An antibody Fv against a Nocardia pyridoxamine 5'-phosphate oxidase putative domain

The binder covered a surface made of an exposed strand, an acidic loop containing a proline, and an adjoining patch formed by a second loop and a short helix. This surface belonged to a Nocardia protein annotated as containing a putative pyridoxamine 5'-phosphate oxidase domain, and the sequence here may be just one domain of it. All structures and outcomes were computed, and none was measured in an experiment.

Target: MSLPRTTSKSLSDSEIRQLAARIEAGQKPTVWFTAAAVGIEAGRSGKVVGMADPSEPDYLRVRPAGSTDTLAFSPSELTLASPHRRGRR

Starting design: VH: EVQLVQSGAEVKKPGDSLKISCKGSGYTFTNYSIGWVRQKPGKGLEWMGIIYPKEIVKRYSPSSLGQVSISVDKSISTAYLQWSSLKASDTAMYYCARGARPPGSSGGSYQYGYWGQGTLVTVSS VL: QSVLTQPPSVSAAPGQKVTISCSGSNSNIGRYFVSWYQQLPETAPKLLIYENSKRPSGIPDRFSGSKSGTSATLGITGLQTGDEADYYCGTYDSSLPMAVFGTGTKVTVL

Here is the predicted structure of the unmutated complex.
Amino acid sequence: MSLPRTTSKSLSDSEIRQLAARIEAGQKPTVWFTAAAVGIEAGRSGKVVGMADPSEPDYLRVRPAGSTDTLAFSPSELTLASPHRRGRR
Amino acid sequence: EVQLVQSGAEVKKPGDSLKISCKGSGYTFTNYSIGWVRQKPGKGLEWMGIIYPKEIVKRYSPSSLGQVSISVDKSISTAYLQWSSLKASDTAMYYCARGARPPGSSGGSYQYGYWGQGTLVTVSS
Amino acid sequence: QSVLTQPPSVSAAPGQKVTISCSGSNSNIGRYFVSWYQQLPETAPKLLIYENSKRPSGIPDRFSGSKSGTSATLGITGLQTGDEADYYCGTYDSSLPMAVFGTGTKVTVL
Repeated sequence: MSLPRTTSKSLSDSEIRQLAARIEAGQKPTVWFTAAAVGIEAGRSGKVVGMADPSEPDYLRVRPAGSTDTLAFSPSELTLASPHRRGRR
Repeated sequence: EVQLVQSGAEVKKPGDSLKISCKGSGYTFTNYSIGWVRQKPGKGLEWMGIIYPKEIVKRYSPSSLGQVSISVDKSISTAYLQWSSLKASDTAMYYCARGARPPGSSGGSYQYGYWGQGTLVTVSS
Repeated sequence: QSVLTQPPSVSAAPGQKVTISCSGSNSNIGRYFVSWYQQLPETAPKLLIYENSKRPSGIPDRFSGSKSGTSATLGITGLQTGDEADYYCGTYDSSLPMAVFGTGTKVTVL
């Protein structure tokens, strides 16, 4: 039996620090949802619009592509590794 | 004297829409999370989702996502839980609850210090 | 069902002690604060214990909470008929991920 092919690496501590710096600089970095994400199809993109205190388990604030809502996610639900190969647009 | 006062009981039919409310008083509404918890007849507590009213950030349980919508109106210190189309399986007591501590207090958002009295929703044909 | 398992019921005579276990895992109790709630018949839940072992104002010290590894325990000493209720543990689970409540325990005073 094989597992699903959603092999995206979740956010590391160094990647989270990089995201935090980009947000502080006024950017809204792109992330992708992993298979662990609740209620969002794995591989969908989103924009990180902020962070709450890291003591909260779901401190990453992300607006998924196509959504008007800002939702709270944990690092394990997100990745910087795009699930798509180049050439898709 | 923190209080959460919920809207009254509802008797509905499958397919009906519904919006129930939870008004907070005795504290700064935007400083604390509001969670929604349901309890089906004779069953335990089931967490449905949470909203952080200051920046209007939400999180849903897997079973609630796409089934209900959580929202707030900050001007009247009120949170809402809303269905576009009720099912008989939505029959339950619905509680709103406020976090015991402000967000960023080591998970205080998920420890519920104050509870509304509940709104009984009965969905039957 | 819940990833937090509690015994369905416990009972004891007035004045005695009961304990209620909440069994979880490293993805929940092993990582996050545990809270405990009392639900008296036909009422809303009330917070008894937060941050594993702290009591809110107004909760008597005969209620106590503790956590070891992936399990948490609520203790009730000096049991009274007014303690007949359902009791729930609660925490966050990072593998789901979501907040969760335990399966619930009914306390009966004999």

Numbering runs sequentially along each chain, and binder residues are marked VH or VL. In the starting model, CDR-H2 lay along the target's Thr70 to Ala72 strand and reached its Asp69 and Glu77. CDR-H3 met the target loop from Ser55 to Asp58, while VL tyrosines rested on that loop's Pro57. Each variant was compared with its parent, the best design up to that point.

Variant 1. With aspartate in place of VH Arg59 and arginine in place of VH Tyr110, predicted affinity fell. In CDR-H2, the original arginine had formed a salt bridge with target Glu77 and a hydrogen bond to the target's Ala72 backbone. The CDR-H3 tyrosine had packed against target Pro57 and Asp58 and hydrogen-bonded to the latter. No reliable pose emerged, but an aspartate facing acidic neighbours was plausibly repelled.

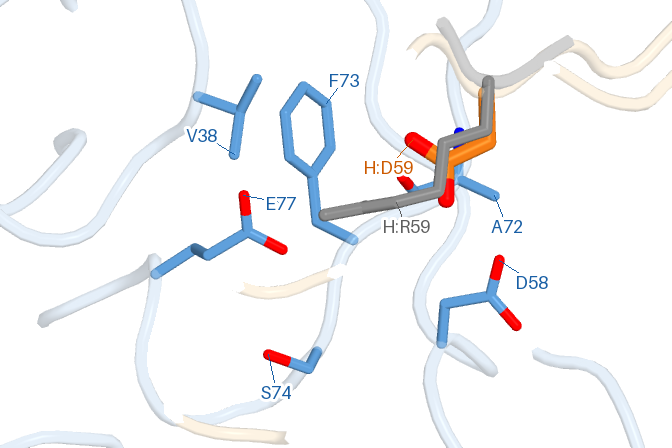
Aspartate in place of VH Arg59 near target Asp58, Ala72 and Glu77, with the old side chain gray, the new one orange and target residues blue. Throughout, dashed lines are the polar contacts of just the one model drawn; the text goes by what most predictions agree on, which may be fewer bonds.

Variant 2. Glutamine in place of VH Ile56, together with arginine in place of VH Gly104, was predicted to be deleterious. The isoleucine had only grazed target Thr70, whereas the glycine, in CDR-H3, had made backbone hydrogen bonds to target Ser55 and Glu56. The new pose was uncertain. Although arginine complements an acidic loop in charge, its bulk may have hindered that close approach.

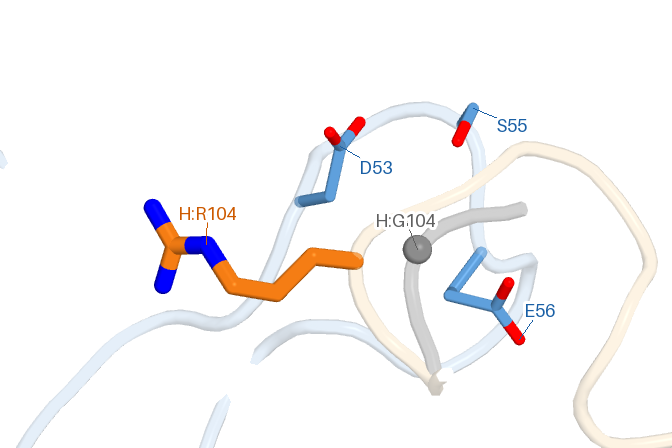
Arginine in place of VH Gly104, beside target Asp53, Ser55 and Glu56.

Variant 3. Arginine in place of VH Ser105 and leucine in place of VL Tyr32 left predicted affinity essentially unchanged. The serine had brushed target Ser55, and the arginine brushed both Ser55 and Glu56 without forming a salt bridge. In CDR-L1, leucine reached target Pro57 only lightly where tyrosine had packed against it, hinting that this ring was dispensable. The starting design remained the parent.

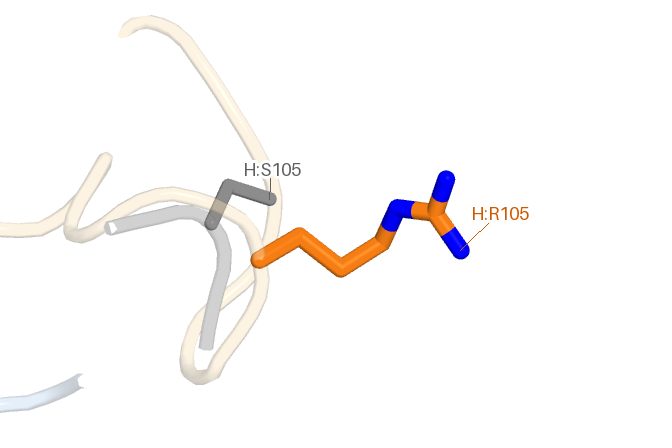
Arginine in place of VH Ser105, with no target residue near enough to be drawn.

Variant 4. Lysine went in place of VH Tyr52 and leucine in place of VH Ile56, and the modelled interface deteriorated sharply. Both CDR-H2 residues had made only glancing contacts, the tyrosine with target Glu56, Asp58 and Arg61 and the isoleucine with target Thr70. Those contacts did not explain so large a loss, and the variant could not be placed with confidence.

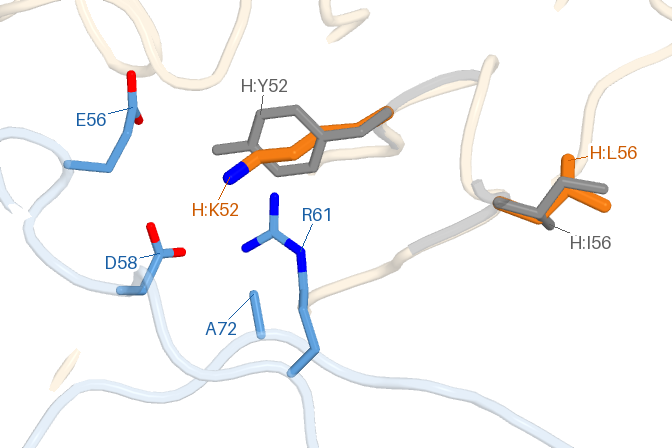
Lysine in place of VH Tyr52 and leucine in place of VH Ile56, with target Glu56, Asp58, Arg61 and Ala72.

Variant 5. Given glycine in place of VH Tyr52 and aspartate in place of VH Gly104, predicted affinity dropped steeply. The first replacement removed a ring that may have supported the neighbouring binder loops. The second put a negative side chain where the backbone had bonded to target Ser55 and Glu56. Either could have been responsible, and there was no dependable pose to inspect.

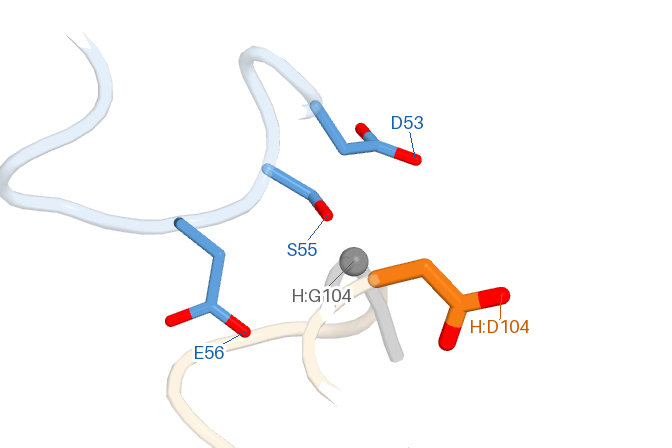
Aspartate in place of VH Gly104, near target Asp53, Ser55 and Glu56.

Variant 6. Leucine in place of VH Arg59 with arginine in place of VH Ser109 was predicted to be strongly deleterious. Leucine could supply neither the salt bridge to target Glu77 nor the side-chain hydrogen bond to target Ala72. The CDR-H3 serine had lain at the edge of target Glu56. The binding mode was unresolved, but a positive charge there evidently did not rescue the pair.

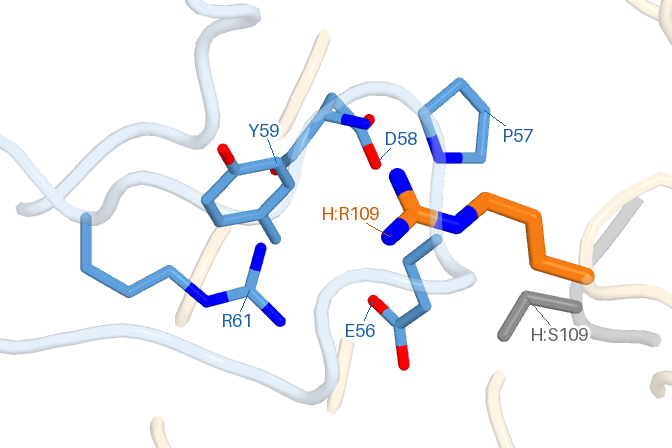
Arginine in place of VH Ser109, laid onto the parent's pose near target Glu56, Pro57 and Asp58.

Variant 7. With valine in place of VH Ile56 and glycine in place of VH Ser105, predicted affinity rose. Valine grazed target Thr70 just as isoleucine had. The new glycine made a backbone hydrogen bond to target Ser55, while VH Gly104 gave up its own bond to that residue. Added flexibility may have let CDR-H3 settle more comfortably, though the valine could also have contributed. Both replacements were carried into the new parent.

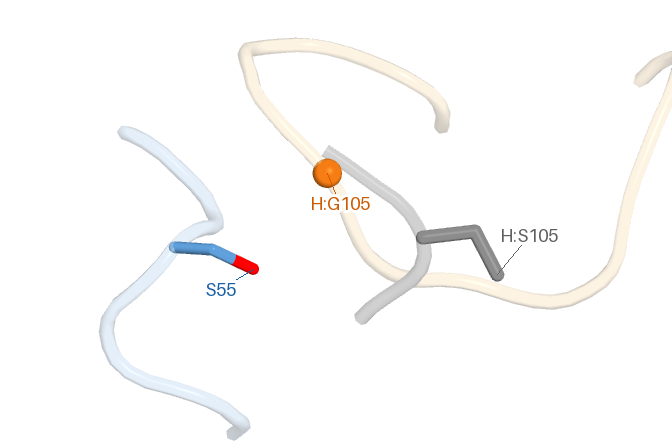
Glycine in place of VH Ser105, next to target Ser55.

Variant 8. Leucine in place of VH Glu55 and isoleucine in place of VH Val57 made the modelled interface deteriorate severely. In CDR-H2, the glutamate had no persistent target contact, but the valine had nestled among target Arg61, Thr70, Leu71 and Ala72. One extra methyl group may have overfilled that site, or the glutamate may have mattered indirectly. No trustworthy pose was available to decide.

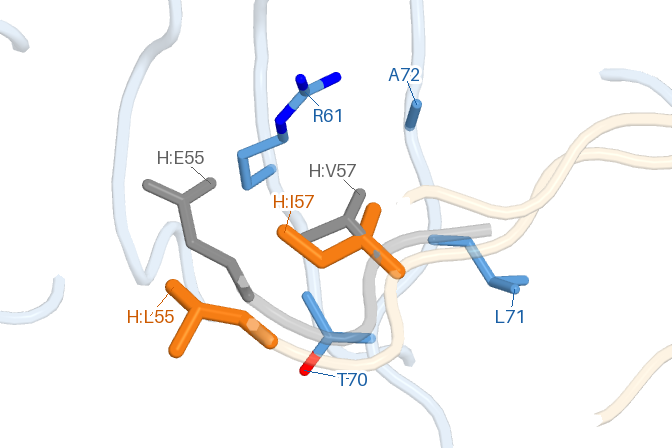
Isoleucine in place of VH Val57 and leucine in place of VH Glu55, with target Arg61, Thr70, Leu71 and Ala72.

Variant 9. Asparagine in place of VH Gly104 and glutamine in place of VL Arg31 lowered predicted affinity. The glycine's backbone hydrogen bond to target Glu56 disappeared, leaving asparagine in faint contact with target Asp53. Neither residue at VL position 31, in CDR-L1, steadily touched the target. The visible loss thus lay in CDR-H3, although removing a positive charge near an acidic surface might also have counted.

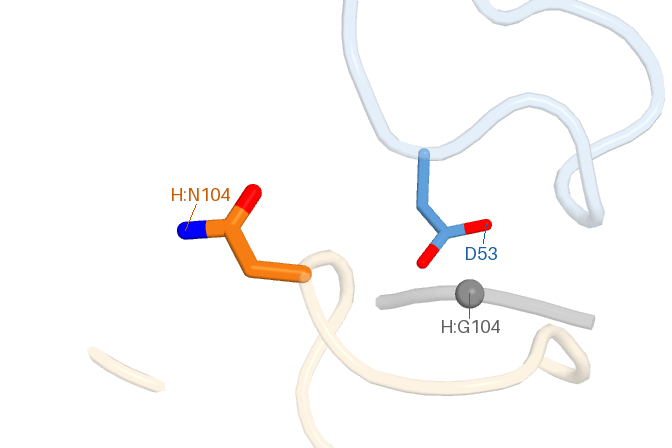
Asparagine in place of VH Gly104 near target Asp53, with the parent laid onto the variant's pose.

Variant 10. The modelled interface deteriorated with methionine in place of VH Tyr52 and serine in place of VH Gly105. Methionine kept slight contacts with target Glu56 and Arg61 but not with Asp58. The restored serine merely skimmed target Ser55, without the glycine's backbone hydrogen bond. This fitted a preference for glycine over serine, though the missing tyrosine ring offered another explanation.

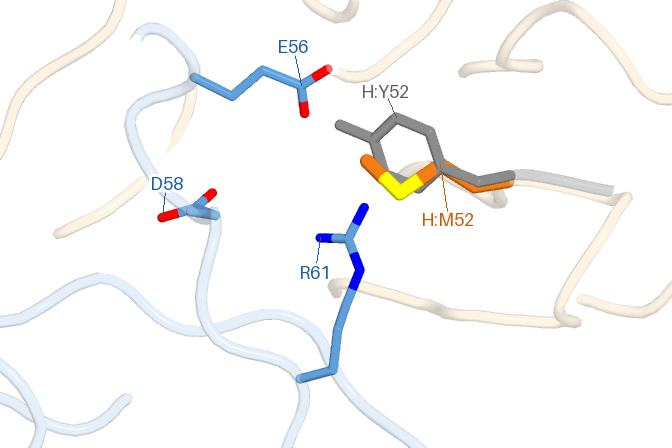
Methionine in place of VH Tyr52, near target Glu56, Asp58 and Arg61.

Variant 11. Valine in place of VH Lys58, paired with isoleucine in place of VL Pro97, sent predicted affinity far down. The CDR-H2 lysine had formed a salt bridge with target Asp69, and its backbone had paired with target Thr70 and Ala72. The CDR-L3 proline had rested against target Glu77. The pose became doubtful, plausibly because the variant sacrificed both a charge pair and a loop-stiffening residue.

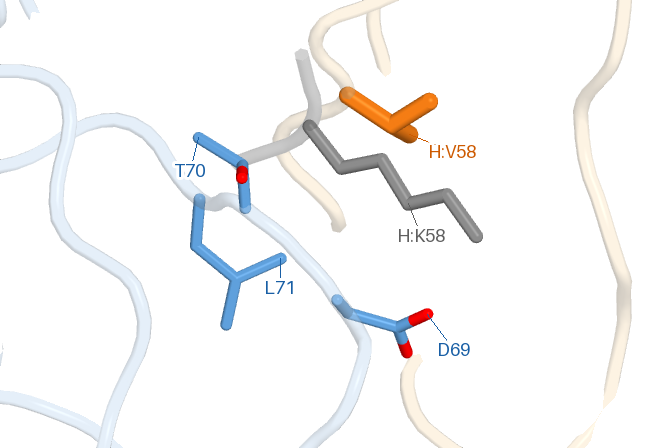
Valine in place of VH Lys58, beside target Asp69, Thr70 and Leu71.

Variant 12. Phenylalanine in place of VH Lys58 and tyrosine in place of VH Gly108 were together predicted to be deleterious. Phenylalanine packed against target Leu71 and kept the backbone bond to Ala72, but the Asp69 salt bridge and the Thr70 backbone bond were gone. The new CDR-H3 tyrosine, like the glycine, scarcely met target Glu56. Hydrophobic packing apparently did not make up for the lysine, even with a new hydrogen bond from VH Tyr52 to target Asp58.

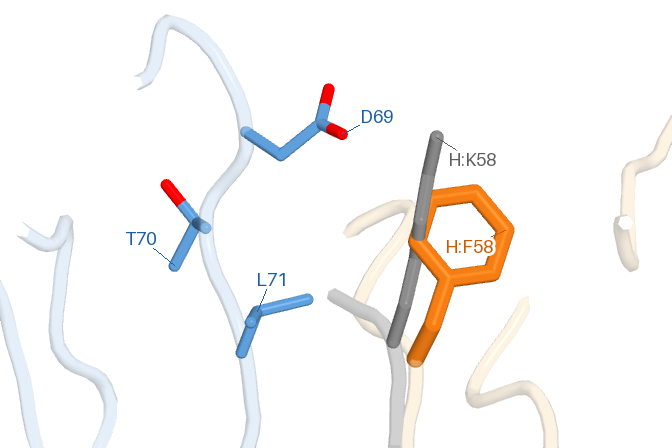
Phenylalanine in place of VH Lys58, beside target Asp69, Thr70 and Leu71.

Variant 13. With proline in place of VH Ser106 and tryptophan in place of VL Tyr92, the modelled interface improved. The larger CDR-L3 ring covered target Asp58 as well as Pro57. Proline touched target Ser55 as lightly as serine had, but nearby VH Pro103 now packed on target Asp53 and VH Gly107 gained a backbone bond to Ser55. The proline may therefore have helped by shaping CDR-H3. This variant, with both replacements, became the parent.

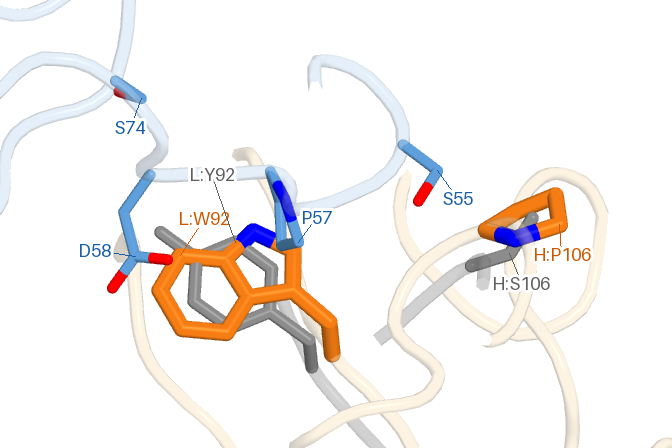
Tryptophan in place of VL Tyr92 and proline in place of VH Ser106, with target Ser55, Pro57 and Asp58.

Variant 14. Tyrosine in place of VH Arg59 and histidine in place of VH Gly107 brought a large fall in predicted affinity. In this parent, the arginine had formed salt bridges with both target Asp58 and Glu77, which a neutral ring could not reproduce. Histidine added bulk where the glycine backbone had bonded to target Ser55. Both were reasonable suspects, but the model offered no firm pose.

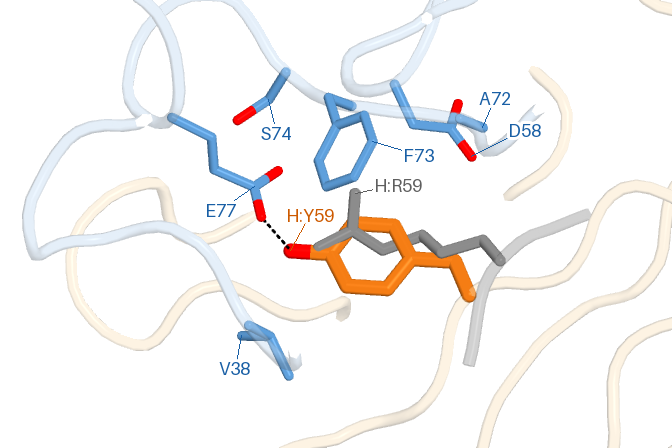
Tyrosine in place of VH Arg59, among target Asp58, Ala72, Phe73 and Glu77.

Variant 15. Predicted affinity rose with glutamine in place of VL Tyr32 and tyrosine back in place of VL Trp92. Both packed against target Pro57, although position 92 no longer reached target Asp58. VH Arg59 shifted its packing from target Asp58 to Ala72 and Phe73, and VH Gly104 regained a backbone bond to target Glu56, while the recent VH Pro103 and Gly107 contacts lapsed. Smaller VL side chains may have allowed better seating overall. Both were kept in the new parent, so tryptophan was not needed for the accumulated gain.

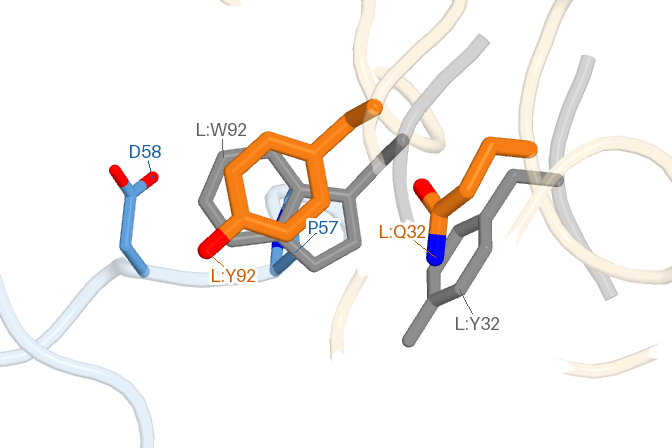
Tyrosine in place of VL Trp92 and glutamine in place of VL Tyr32, with target Pro57 and Asp58.

Variant 16. Proline in place of VH Gly105 and alanine in place of VH Pro106 were predicted to be highly deleterious. The new proline packed against target Ser55, but the glycine's hydrogen bond was lost, perhaps because proline has no backbone NH to donate. Alanine only grazed that same serine. VH Ser109 also lost its backbone and side-chain bonds to target Glu56, suggesting that shifting the proline by one position distorted CDR-H3.

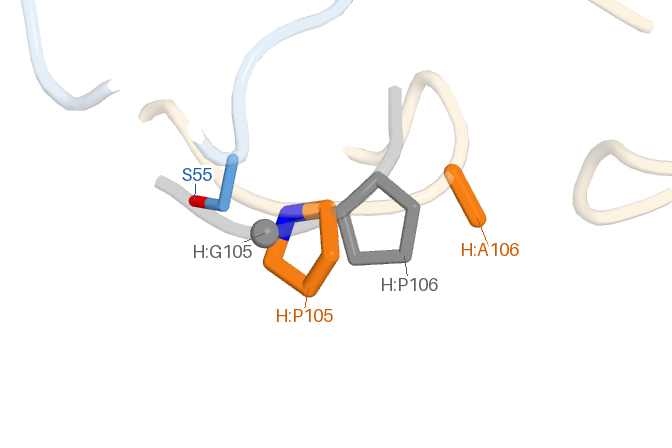
Proline in place of VH Gly105 and alanine in place of VH Pro106, next to target Ser55.

Variant 17. With histidine in place of VH Gly105 and asparagine in place of VL Gln32, the modelled interface deteriorated greatly. Histidine brushed target Ser55 and Glu56 without the backbone hydrogen bond. Asparagine, one methylene shorter than glutamine, no longer held target Pro57. VH Arg59 packed on target Asp58 again, leaving Ala72 and Phe73. New packing by VH Pro106 on target Ser55 and VH Tyr110 on target Pro57 apparently could not compensate.

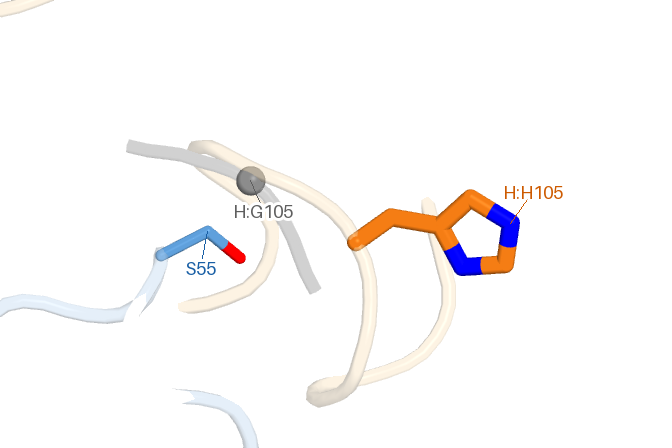
Histidine in place of VH Gly105, next to target Ser55.

Variant 18. Serine in place of VH Tyr52 and lysine in place of VH Gly104 caused predicted affinity to plunge. The tyrosine had lightly met target Asp58 and Arg61, and the glycine backbone had bonded to target Glu56. The pose could not be established. Positive, negative and neutral side chains at VH position 104 had all accompanied losses, which suggested a need for glycine's small size or backbone freedom.

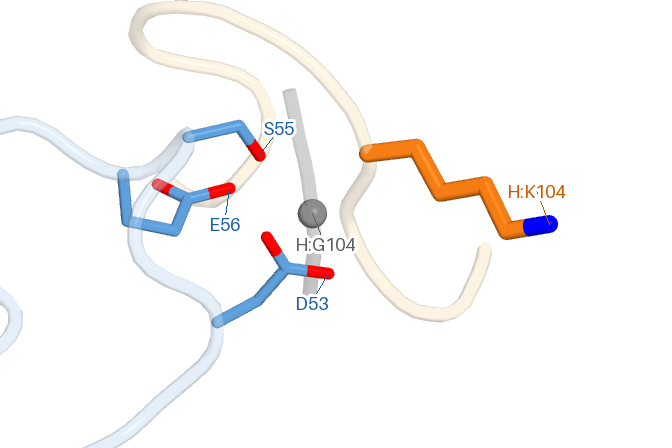
Lysine in place of VH Gly104, near target Asp53, Ser55 and Glu56.

The best design was variant 15, whose predicted affinity stood far above that of the start and whose interface was modelled with confidence. It differed from the start by VH Val56, Gly105 and Pro106 and VL Gln32.

Final design: VH: EVQLVQSGAEVKKPGDSLKISCKGSGYTFTNYSIGWVRQKPGKGLEWMGIIYPKEVVKRYSPSSLGQVSISVDKSISTAYLQWSSLKASDTAMYYCARGARPPGGPGGSYQYGYWGQGTLVTVSS VL: QSVLTQPPSVSAAPGQKVTISCSGSNSNIGRQFVSWYQQLPETAPKLLIYENSKRPSGIPDRFSGSKSGTSATLGITGLQTGDEADYYCGTYDSSLPMAVFGTGTKVTVL

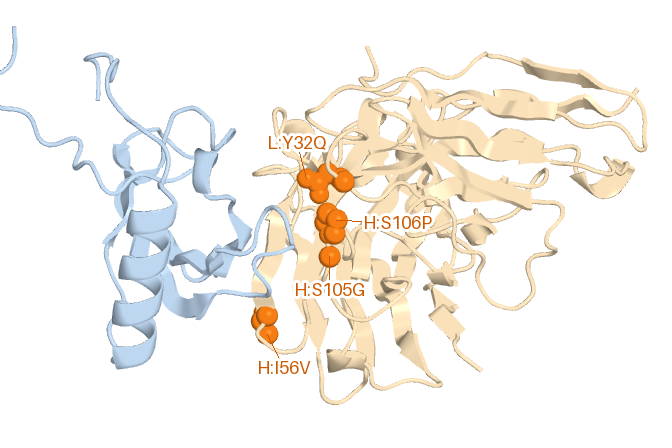
The whole final complex, with the target pale blue, the binder pale orange and side chains that differ from the start as orange spheres.

Since replacements always came in pairs, the preferences at single positions remained inferences. Along the target's strand, the predictions favored a compact valine at VH 57, lysine at VH 58 for backbone pairing and the salt bridge to target Asp69, and arginine at VH 59 for target Glu77 and the Ala72 backbone. VH Tyr60, Pro62 and Leu65 added framework packing on target Leu71, Val38 and Gly39 respectively, and VL Pro97 rested on target Glu77.

At the acidic loop, the predictions favored close hydrogen bonding: glycines at VH 104 and 105 for target Glu56 and Ser55, followed by proline at VH 106, with VH Ser109 bonding to Glu56 and VH Tyr110 to Asp58. Target Pro57 was best served by VL Tyr92 and a side chain at VL 32 long enough to reach it, such as glutamine. The models argued against removing the charges at VH 58 and 59, replacing VH Tyr52 despite its light contacts, and trading the glycines at VH 104 and 105 for larger residues, even those whose charge seemed to suit the target.